The binder covers a surface of an antibiotic biosynthesis monooxygenase where a helical stretch leads through a loop into a strand, with hydrophobic side chains in the middle and charged ones around the rim. It is a 67-residue minibinder with two helices joined by a loop. All structures and outcomes here are computed, and none has been checked by experiment.

Target sequence: MAKVGLFVRLEAKPGKEQAVADFLRGGLALVEQEPETTTWYGIQLGPSTFGIFDTFPDEAGRKAHLGGKVAEALFAHAPDLLAAEPTIEMVDVLASKGA

Starting binder: MTEAERKRRLRERLLRLREEFSRRQAEMVAALKRNGWDKNPSYSREYRQFILDFAERIEEIARELAQ

In silico complex, binder last:
């Protein structure tokens, strides 16, 4: 059974870097309420550049996540935190180790 | 049409849909940036709806592939 995922890039506004990091740390509690989200990583790529990588068993699970509370919170806070809209890549998971 | 050909066509549709999403996302993000994307709450709602619409279209094709 193929797994799918999302790769999300988040560029923080100047001065909002800690707030973005804190938002990602806080997002774990919301994502733990999503049974279709198999793995979820809030990540930092540089001083102002952050991301999310997450996986789902199938496209239905990914769709549910995109319509869920984690995504809702991200888009609601984006104008205050980010320099641009989040960019999203819808990906196939070709290989994985772990959950 | 054979089962193999049906699945090949559905996979090609998925690839084209992903390519369309990437292109339109880039265009939309650029346009939103030019228009003060963070000044009007409706822009983020429209952008989210665009993402959700494509996720739905991708999921529909994936369901057909599983049949």
């Amino acid at each position: 059974m193929a797994k799918v995922g999302l790769f999300v890039r988040l560029e923080a506004k100047p001065g909002k870097e800690q707030a973005v990091a804190d938002f990602l740390r806080g997002g774990l509690a919301l994502v733990e309420q999503e049974p279709e989200t198999t793995t979820w990583y809030g990540i930092q790529l540089g001083p102002s550049t952050f991301g999310i990588f997450d996986t789902f068993p199938d496209e239905a699970g990914r769709k549910a996540h995109l319509g869920g509370k984690v995504a809702e919170a991200l888009f609601a806070h984006a104008p205050d935190l980010l320099a641009a809209e989040p960019t999203i890549e819808m990906v196939d998971v070709l290989a994985s180790k772990g959950a | 049409m054979t089962e193999a050909e049906r699945k090949r066509r559905l996979r090609e549709r998925l690839l084209r849909l992903r390519e369309e999403f990437s292109r339109r996302q880039a265009e939309m993000v650029a346009a939103l940036k030019r228009n003060g994307w963070d000044k009007n709450p409706s822009y983020s709602r429209e952008y989210r709806q665009f993402i959700l619409d494509f996720a739905e279209r991708i999921e529909e094709i994936a369901r057909e592939l599983a049949q």

At the start, the binder's first helix follows the target's strand from Thr87 to Asp92, its loop meets the target's Ala78 to Glu85, and its second helix lies across the target's Lys63, Leu66 and Phe75. Substitutions always refer to the binder.

## Variant 1: positions 14, 48, 58 and 59

With Leu14 to Tyr, Arg48 to Tyr, Ile58 to Leu and Glu59 to Asp, predicted binding is improved. Leu14 had no stable partner, whereas Tyr14 hydrogen-bonds to the target's Glu59 and Arg62. Tyr48 gives up arginine's backbone hydrogen bonds to the target's Gly67 and Gly68, keeps the one to Leu66, adds one to Glu72, and rests against Ala71, Glu72 and Phe75.

Asp59 retains the salt bridge to the target's Lys63 and adds a hydrogen bond to its Ala60 backbone, while position 58 stays peripheral. The gain cannot be assigned to one substitution, and all four are carried forward.

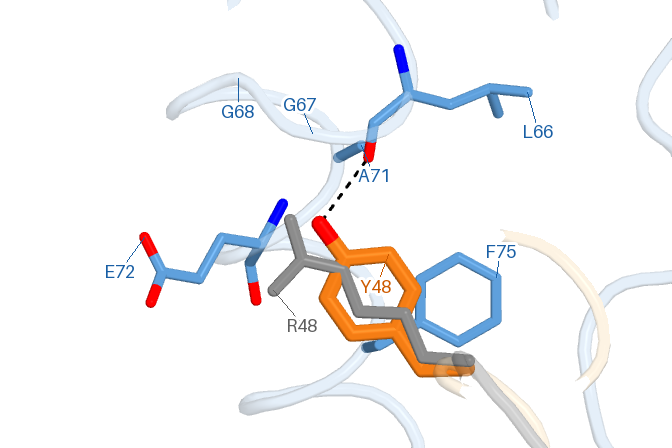
Arg48 to Tyr near the target's Leu66, Glu72 and Phe75, with the old side chain gray, the new one orange and target residues blue. Here and below, any dashes link polar atoms that lie close in one sampled model; a bond that most other predictions lack is treated as absent in the text.

## Variant 2: positions 14, 17, 36 and 48

Tyr14 to Lys, Leu17 to Val, Gly36 to Ala and Tyr48 to Arg make the design far inferior by the score. The binder cannot be placed reliably, so there are no new contacts to interpret. Both recently added tyrosines are gone, but the starting design bound in the model without either, so their absence is an incomplete explanation. The variant is dropped.

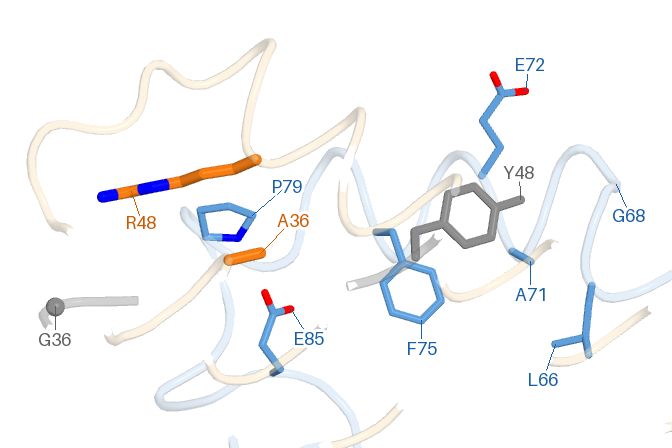
Tyr48 to Arg and Gly36 to Ala, laid onto the earlier design's pose, with the target's Leu66, Phe75, Pro79 and Glu85.

## Variant 3: position 36

Gly36 to Phe lowers predicted affinity. The glycine made no lasting contact, and the new ring reaches the target's Lys13, Ala83 and Ala84. However, the binder's neighboring Trp37 loses its hold on the target's Ala78, Pro79 and Leu82. The loop may accommodate a bulky residue less well than flexible glycine, and Gly36 stays.

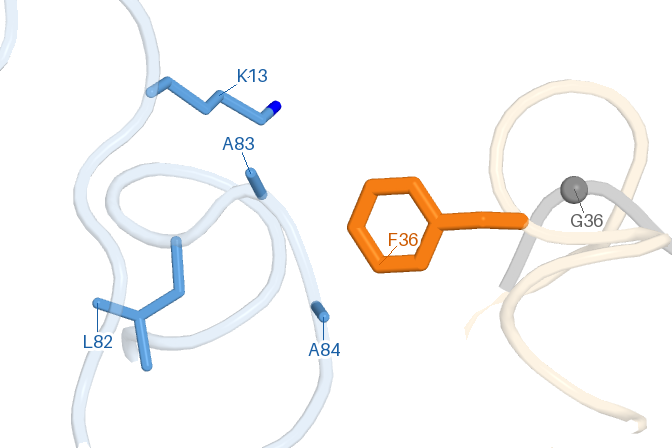
Gly36 to Phe beside the target's Lys13, Leu82, Ala83 and Ala84.

## Variant 4: positions 32, 43, 48 and 59

Predicted binding is reduced by Leu32 to Tyr, Tyr43 to Phe, Tyr48 to Ala and Asp59 to Tyr. Positions 32 and 43 only graze the target's Glu85, before and after. Ala48 keeps just the contact with the target's Phe75, and Tyr59 forms neither the salt bridge to the target's Lys63 nor the hydrogen bond to Ala60. Either loss could matter, and nothing is kept.

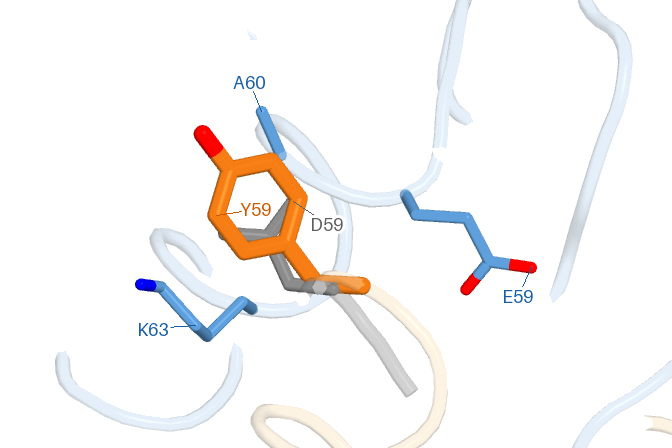
Asp59 to Tyr with the target's Glu59, Ala60 and Lys63.

## Variant 5: positions 21, 52, 55 and 59

Phe21 to Met, Leu52 to Gln, Ala55 to Ser and Asp59 to Pro cause a large fall in predicted affinity. Met21 touches the target's Met90 but loses Ile88. The polar Gln52 and Ser55 merely brush the target's Leu66 and Lys63, against which their predecessors sat. Pro59 gives up the salt bridge and hydrogen bond, and proline may also distort the helix. The set is discarded with no single cause isolated.

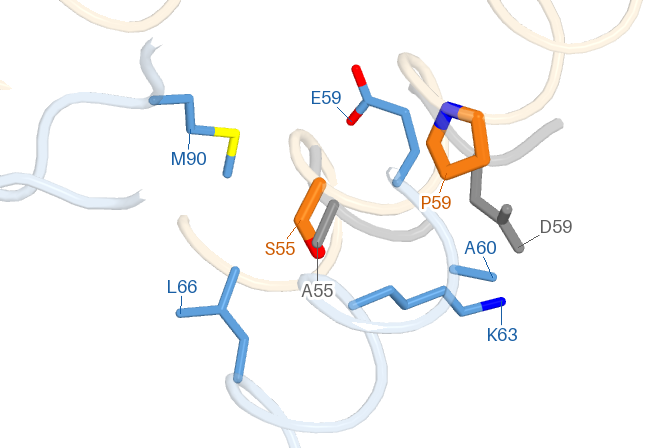
Asp59 to Pro and Ala55 to Ser near the target's Glu59, Ala60, Lys63, Leu66 and Met90.

## Variant 6: position 29

Val29 to Lys raises predicted affinity. Valine simply leaned on the target's Thr87. Lysine hydrogen-bonds to that residue and extends to the target's Glu85, making a salt bridge and a backbone hydrogen bond. The binder's Ser44, meanwhile, switches its hydrogen bond from the target's Glu85 to the Phe75 backbone. A long, positive side chain appears to suit this acidic, polar spot, and the variant becomes the best design so far.

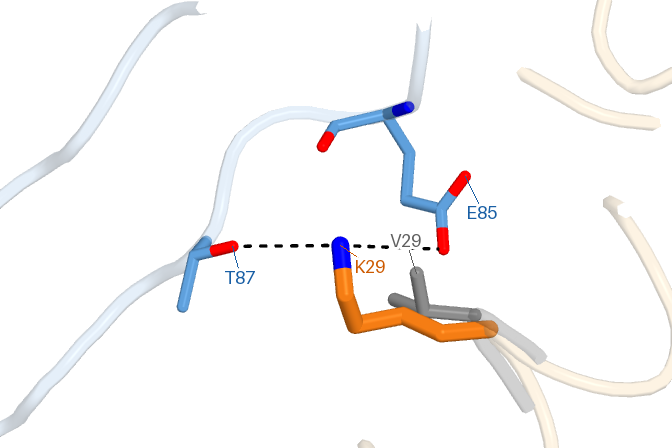
Val29 to Lys next to the target's Glu85 and Thr87.

## Variant 7: positions 25, 28, 37 and 44

Combining Gln25 to Thr, Met28 to Arg, Trp37 to Glu and Ser44 to Phe greatly reduces predicted binding. Thr25 loses the hydrogen bond to the target's Ile88 backbone, and Glu37 keeps none of tryptophan's contacts with the target's Ala78, Pro79, Leu82, Ala84 and Glu85. Phe44 covers much of that patch and Arg28 pairs with the target's Glu85, but these apparently do not compensate. None is retained.

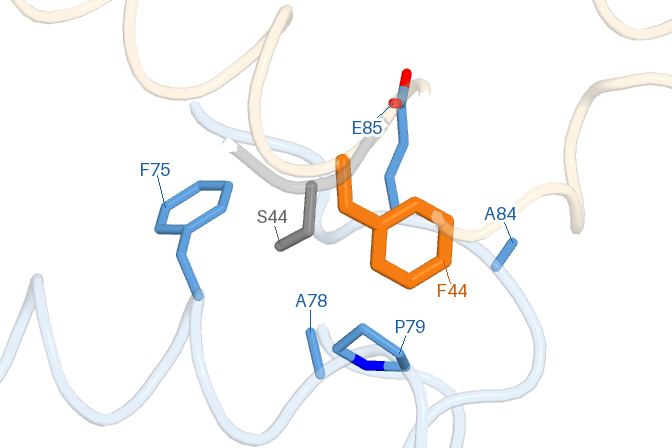
Ser44 to Phe with the target's Phe75, Ala78, Pro79, Ala84 and Glu85.

## Variant 8: positions 25, 37, 44 and 51

Predicted affinity falls steeply with Gln25 to Phe, Trp37 to Met, Ser44 to His and Ile51 to Leu. Phe25 lies against the target's strand but cannot hydrogen-bond to it. Met37, though hydrophobic, finds no stable partner, while His44 reaches the target's Ala78, Pro79 and Glu85. Leu51 preserves isoleucine's contacts. This variant, also discarded, shares with the previous one the loss of Gln25, Trp37 and the small Ser44.

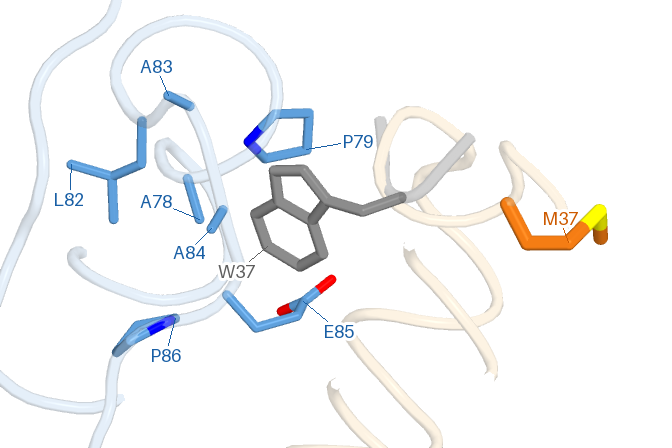
Trp37 to Met beside the target's Ala78, Pro79 and Leu82 through Pro86.

## Variant 9: position 36

Gly36 to Phe, now in the design carrying Lys29, is inferior by the score. This time the ring makes no lasting target contact, and the binder's Ile51 loses touch with the target's Phe75. These contacts explain little, but both results would fit a loop that prefers glycine, which remains.

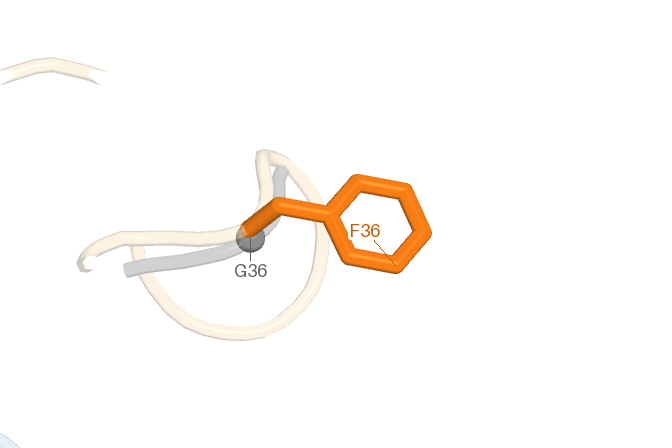
Gly36 to Phe, with no target residue close enough to be drawn.

## Variant 10: position 28

Met28 to Glu sharply reduces predicted binding, and no reliable binding arrangement emerges. Methionine only skimmed the target's Glu85. A negative charge here could repel that glutamate, which would agree with Arg28 pairing with it earlier, or could disturb the binder's own fold. Met28 is kept.

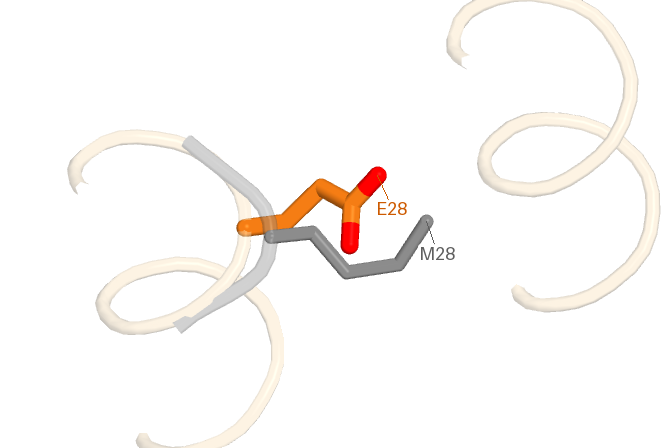
Met28 to Glu, with no target residue near enough to be shown.

## Variant 11: position 48

Tyr48 to His leaves predicted binding essentially unchanged. Histidine reproduces the hydrogen bond to the target's Leu66 backbone and the contacts with Ala71, Glu72 and Phe75, suggesting that either polar ring fits. The binder's Lys29 loses its salt bridge without evident cost, so that bridge may be only part of lysine's benefit. Tyr48 stays.

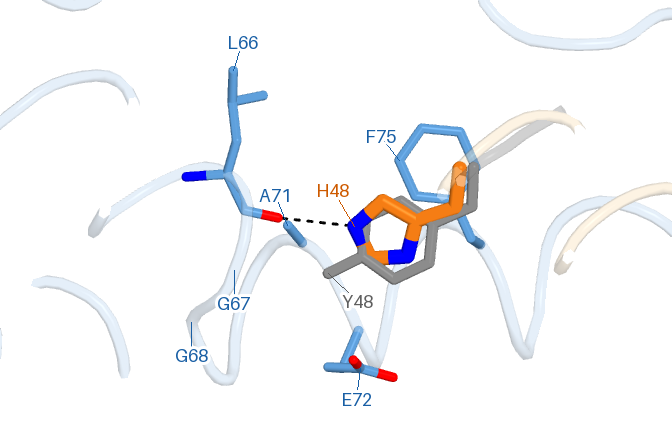
Tyr48 to His near the target's Leu66, Ala71, Glu72 and Phe75.

## Variant 12: position 51

Predicted affinity holds about level with Ile51 to Thr. The smaller side chain still meets the target's Leu66 and Ile88 but no longer reaches Phe75. That contact seems dispensable, perhaps because the binder's Tyr47 and Tyr48 also cover this ring. The design retains Ile51.

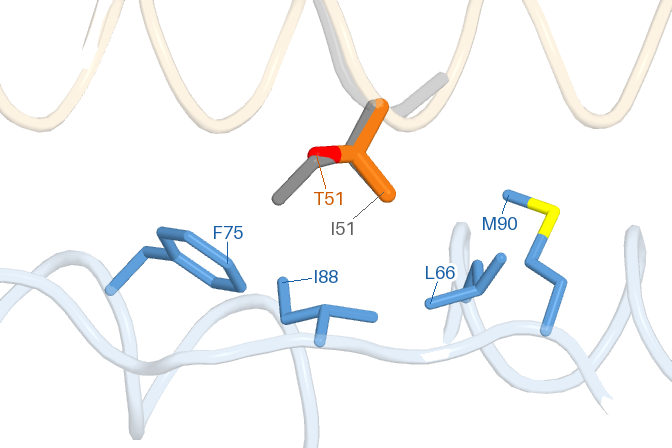
Ile51 to Thr among the target's Leu66, Phe75, Ile88 and Met90.

## Variant 13: position 37

With Trp37 to Gln, predicted affinity falls. Glutamine replaces neither the broad contact around the target's Pro79 and Ala84 nor the hydrogen bond to the Leu82 backbone. The binder's Asp38 and Lys29 also lose their salt bridges to the target's Lys13 and Glu85. This single change suggests that the large indole ring seats the whole region, and Trp37 is kept.

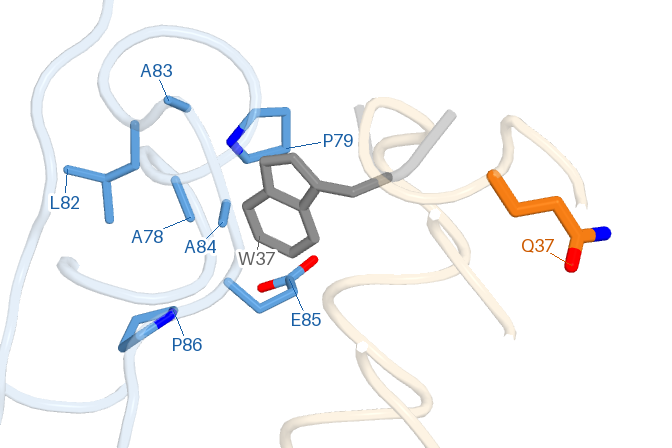
Trp37 to Gln with the target's Ala78, Pro79 and Leu82 through Pro86.

## Variant 14: positions 18, 47, 48 and 58

Arg18 to Trp, Tyr47 to Phe, Tyr48 to Leu and Leu58 to His are together far inferior by the score, and the binder's placement becomes uncertain. They remove the charge that paired with the target's Asp92 and the side-chain groups able to hydrogen-bond to the backbone of its Met90, Pro86 and Leu66. Those losses are plausible but unseparated causes, and the variant is set aside.

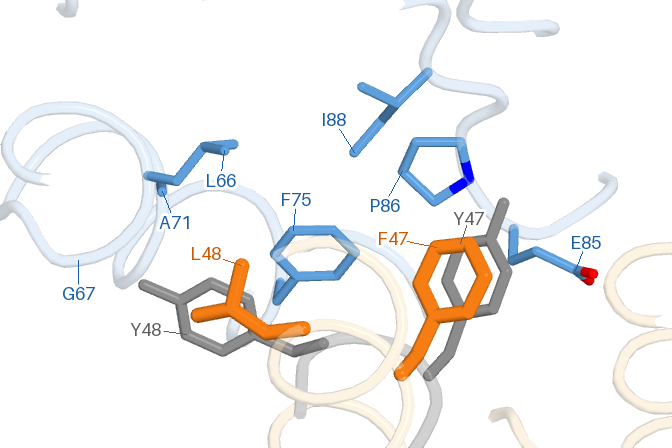
Tyr47 to Phe and Tyr48 to Leu near the target's Leu66, Phe75, Glu85 and Pro86.

## Variant 15: positions 47, 48, 58 and 62

Tyr47 to Leu, Tyr48 to Gln, Leu58 to Ala and Ala62 to Val reduce predicted binding. Leu47 touches the same residues as before but lacks the hydrogen bond to the target's Pro86 backbone. Gln48 bonds to the target's Glu72 while losing Leu66 and Ala71. Ala58 and Val62 contact the target's Glu59, but the binder's Asp59 loses its bond to the target's Ala60. The lost backbone bonds may be responsible, and none of the substitutions is adopted.

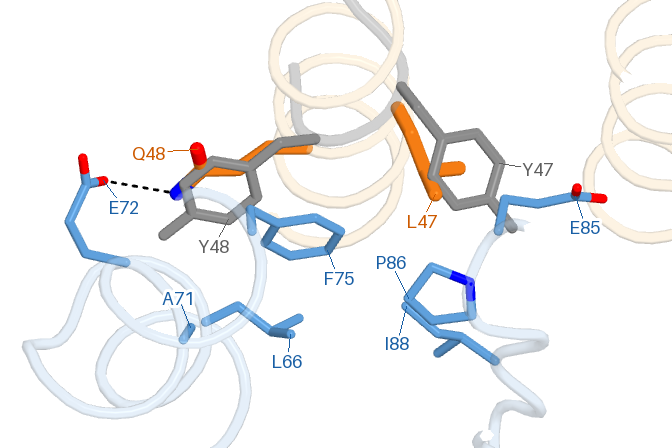
Tyr48 to Gln and Tyr47 to Leu with the target's Leu66, Glu72, Phe75 and Pro86.

## Variant 16: position 54

Phe54 to Gln makes no clear difference to predicted binding. Phenylalanine had no persistent target contact, while glutamine touches the target's Met90. Elsewhere, small gains along the target's strand accompany lost polar contacts near its loop, and these may offset each other. Phe54 remains.

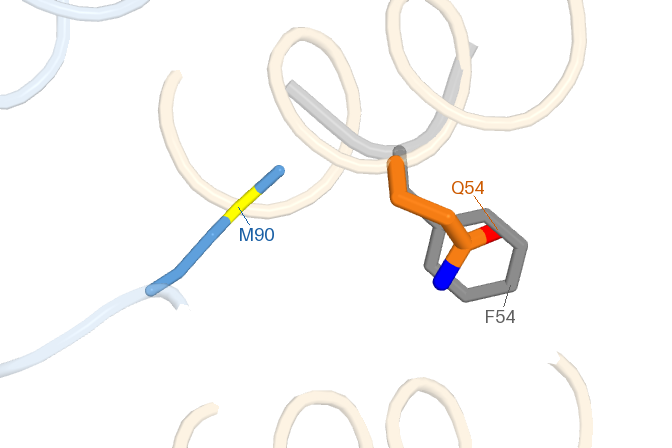
Phe54 to Gln beside the target's Met90.

## Variant 17: position 37

Predicted binding is reduced by Trp37 to Glu alone. Like glutamine and methionine, glutamate fails to engage the patch that tryptophan covered, and the salt bridges to the target's Lys13 and Glu85 disappear again. Since neutral replacements also lose this patch, the missing ring is a likelier cause than the added charge. The substitution is not kept.

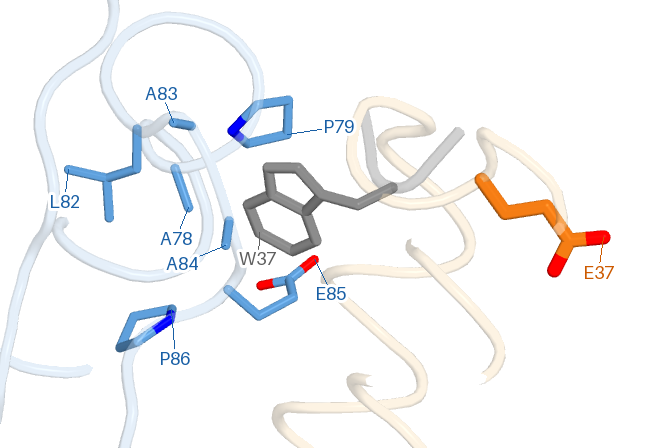
Trp37 to Glu near the target's Ala78, Pro79 and Leu82 through Pro86.

## What this target wants from a binder

The best design overall is variant 6, which carries Leu14 to Tyr, Val29 to Lys, Arg48 to Tyr, Ile58 to Leu and Glu59 to Asp. Its interface is modelled with confidence, and its predicted binding is greatly improved over the start.

Final binder: MTEAERKRRLRERYLRLREEFSRRQAEMKAALKRNGWDKNPSYSREYYQFILDFAERLDEIARELAQ

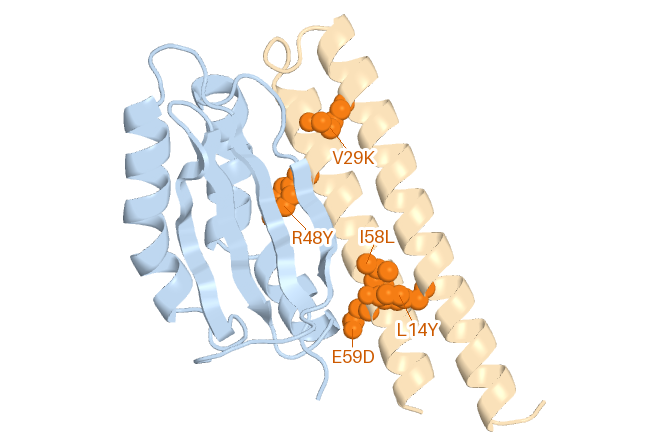
The whole final complex, with the target pale blue, the binder pale orange and the side chains that differ from the start as orange spheres.

Single substitutions give the firmest guidance. The predictions favor tryptophan at binder position 37, spread over the target's loop, with glycine before it, and lysine at 29, facing the target's Glu85 and Thr87. Position 48 accepts tyrosine or histidine against the target's Phe75, while 51 tolerates threonine and 54 glutamine.

With less certainty, since they changed only in groups, the predictions favor hydrophobic Phe21 and Leu52 over the target's Met90 and Leu66, small residues at 44 and 55, and Gln25 and Tyr47 for hydrogen bonds to the target's backbone. Around the rim, they favor the binder's Tyr14, Arg18 and Asp59 opposite the target's Glu59, Asp92 and Lys63, respectively. They argue against phenylalanine at 36, glutamate at 28, smaller side chains at 37, and stripping several polar contacts at once.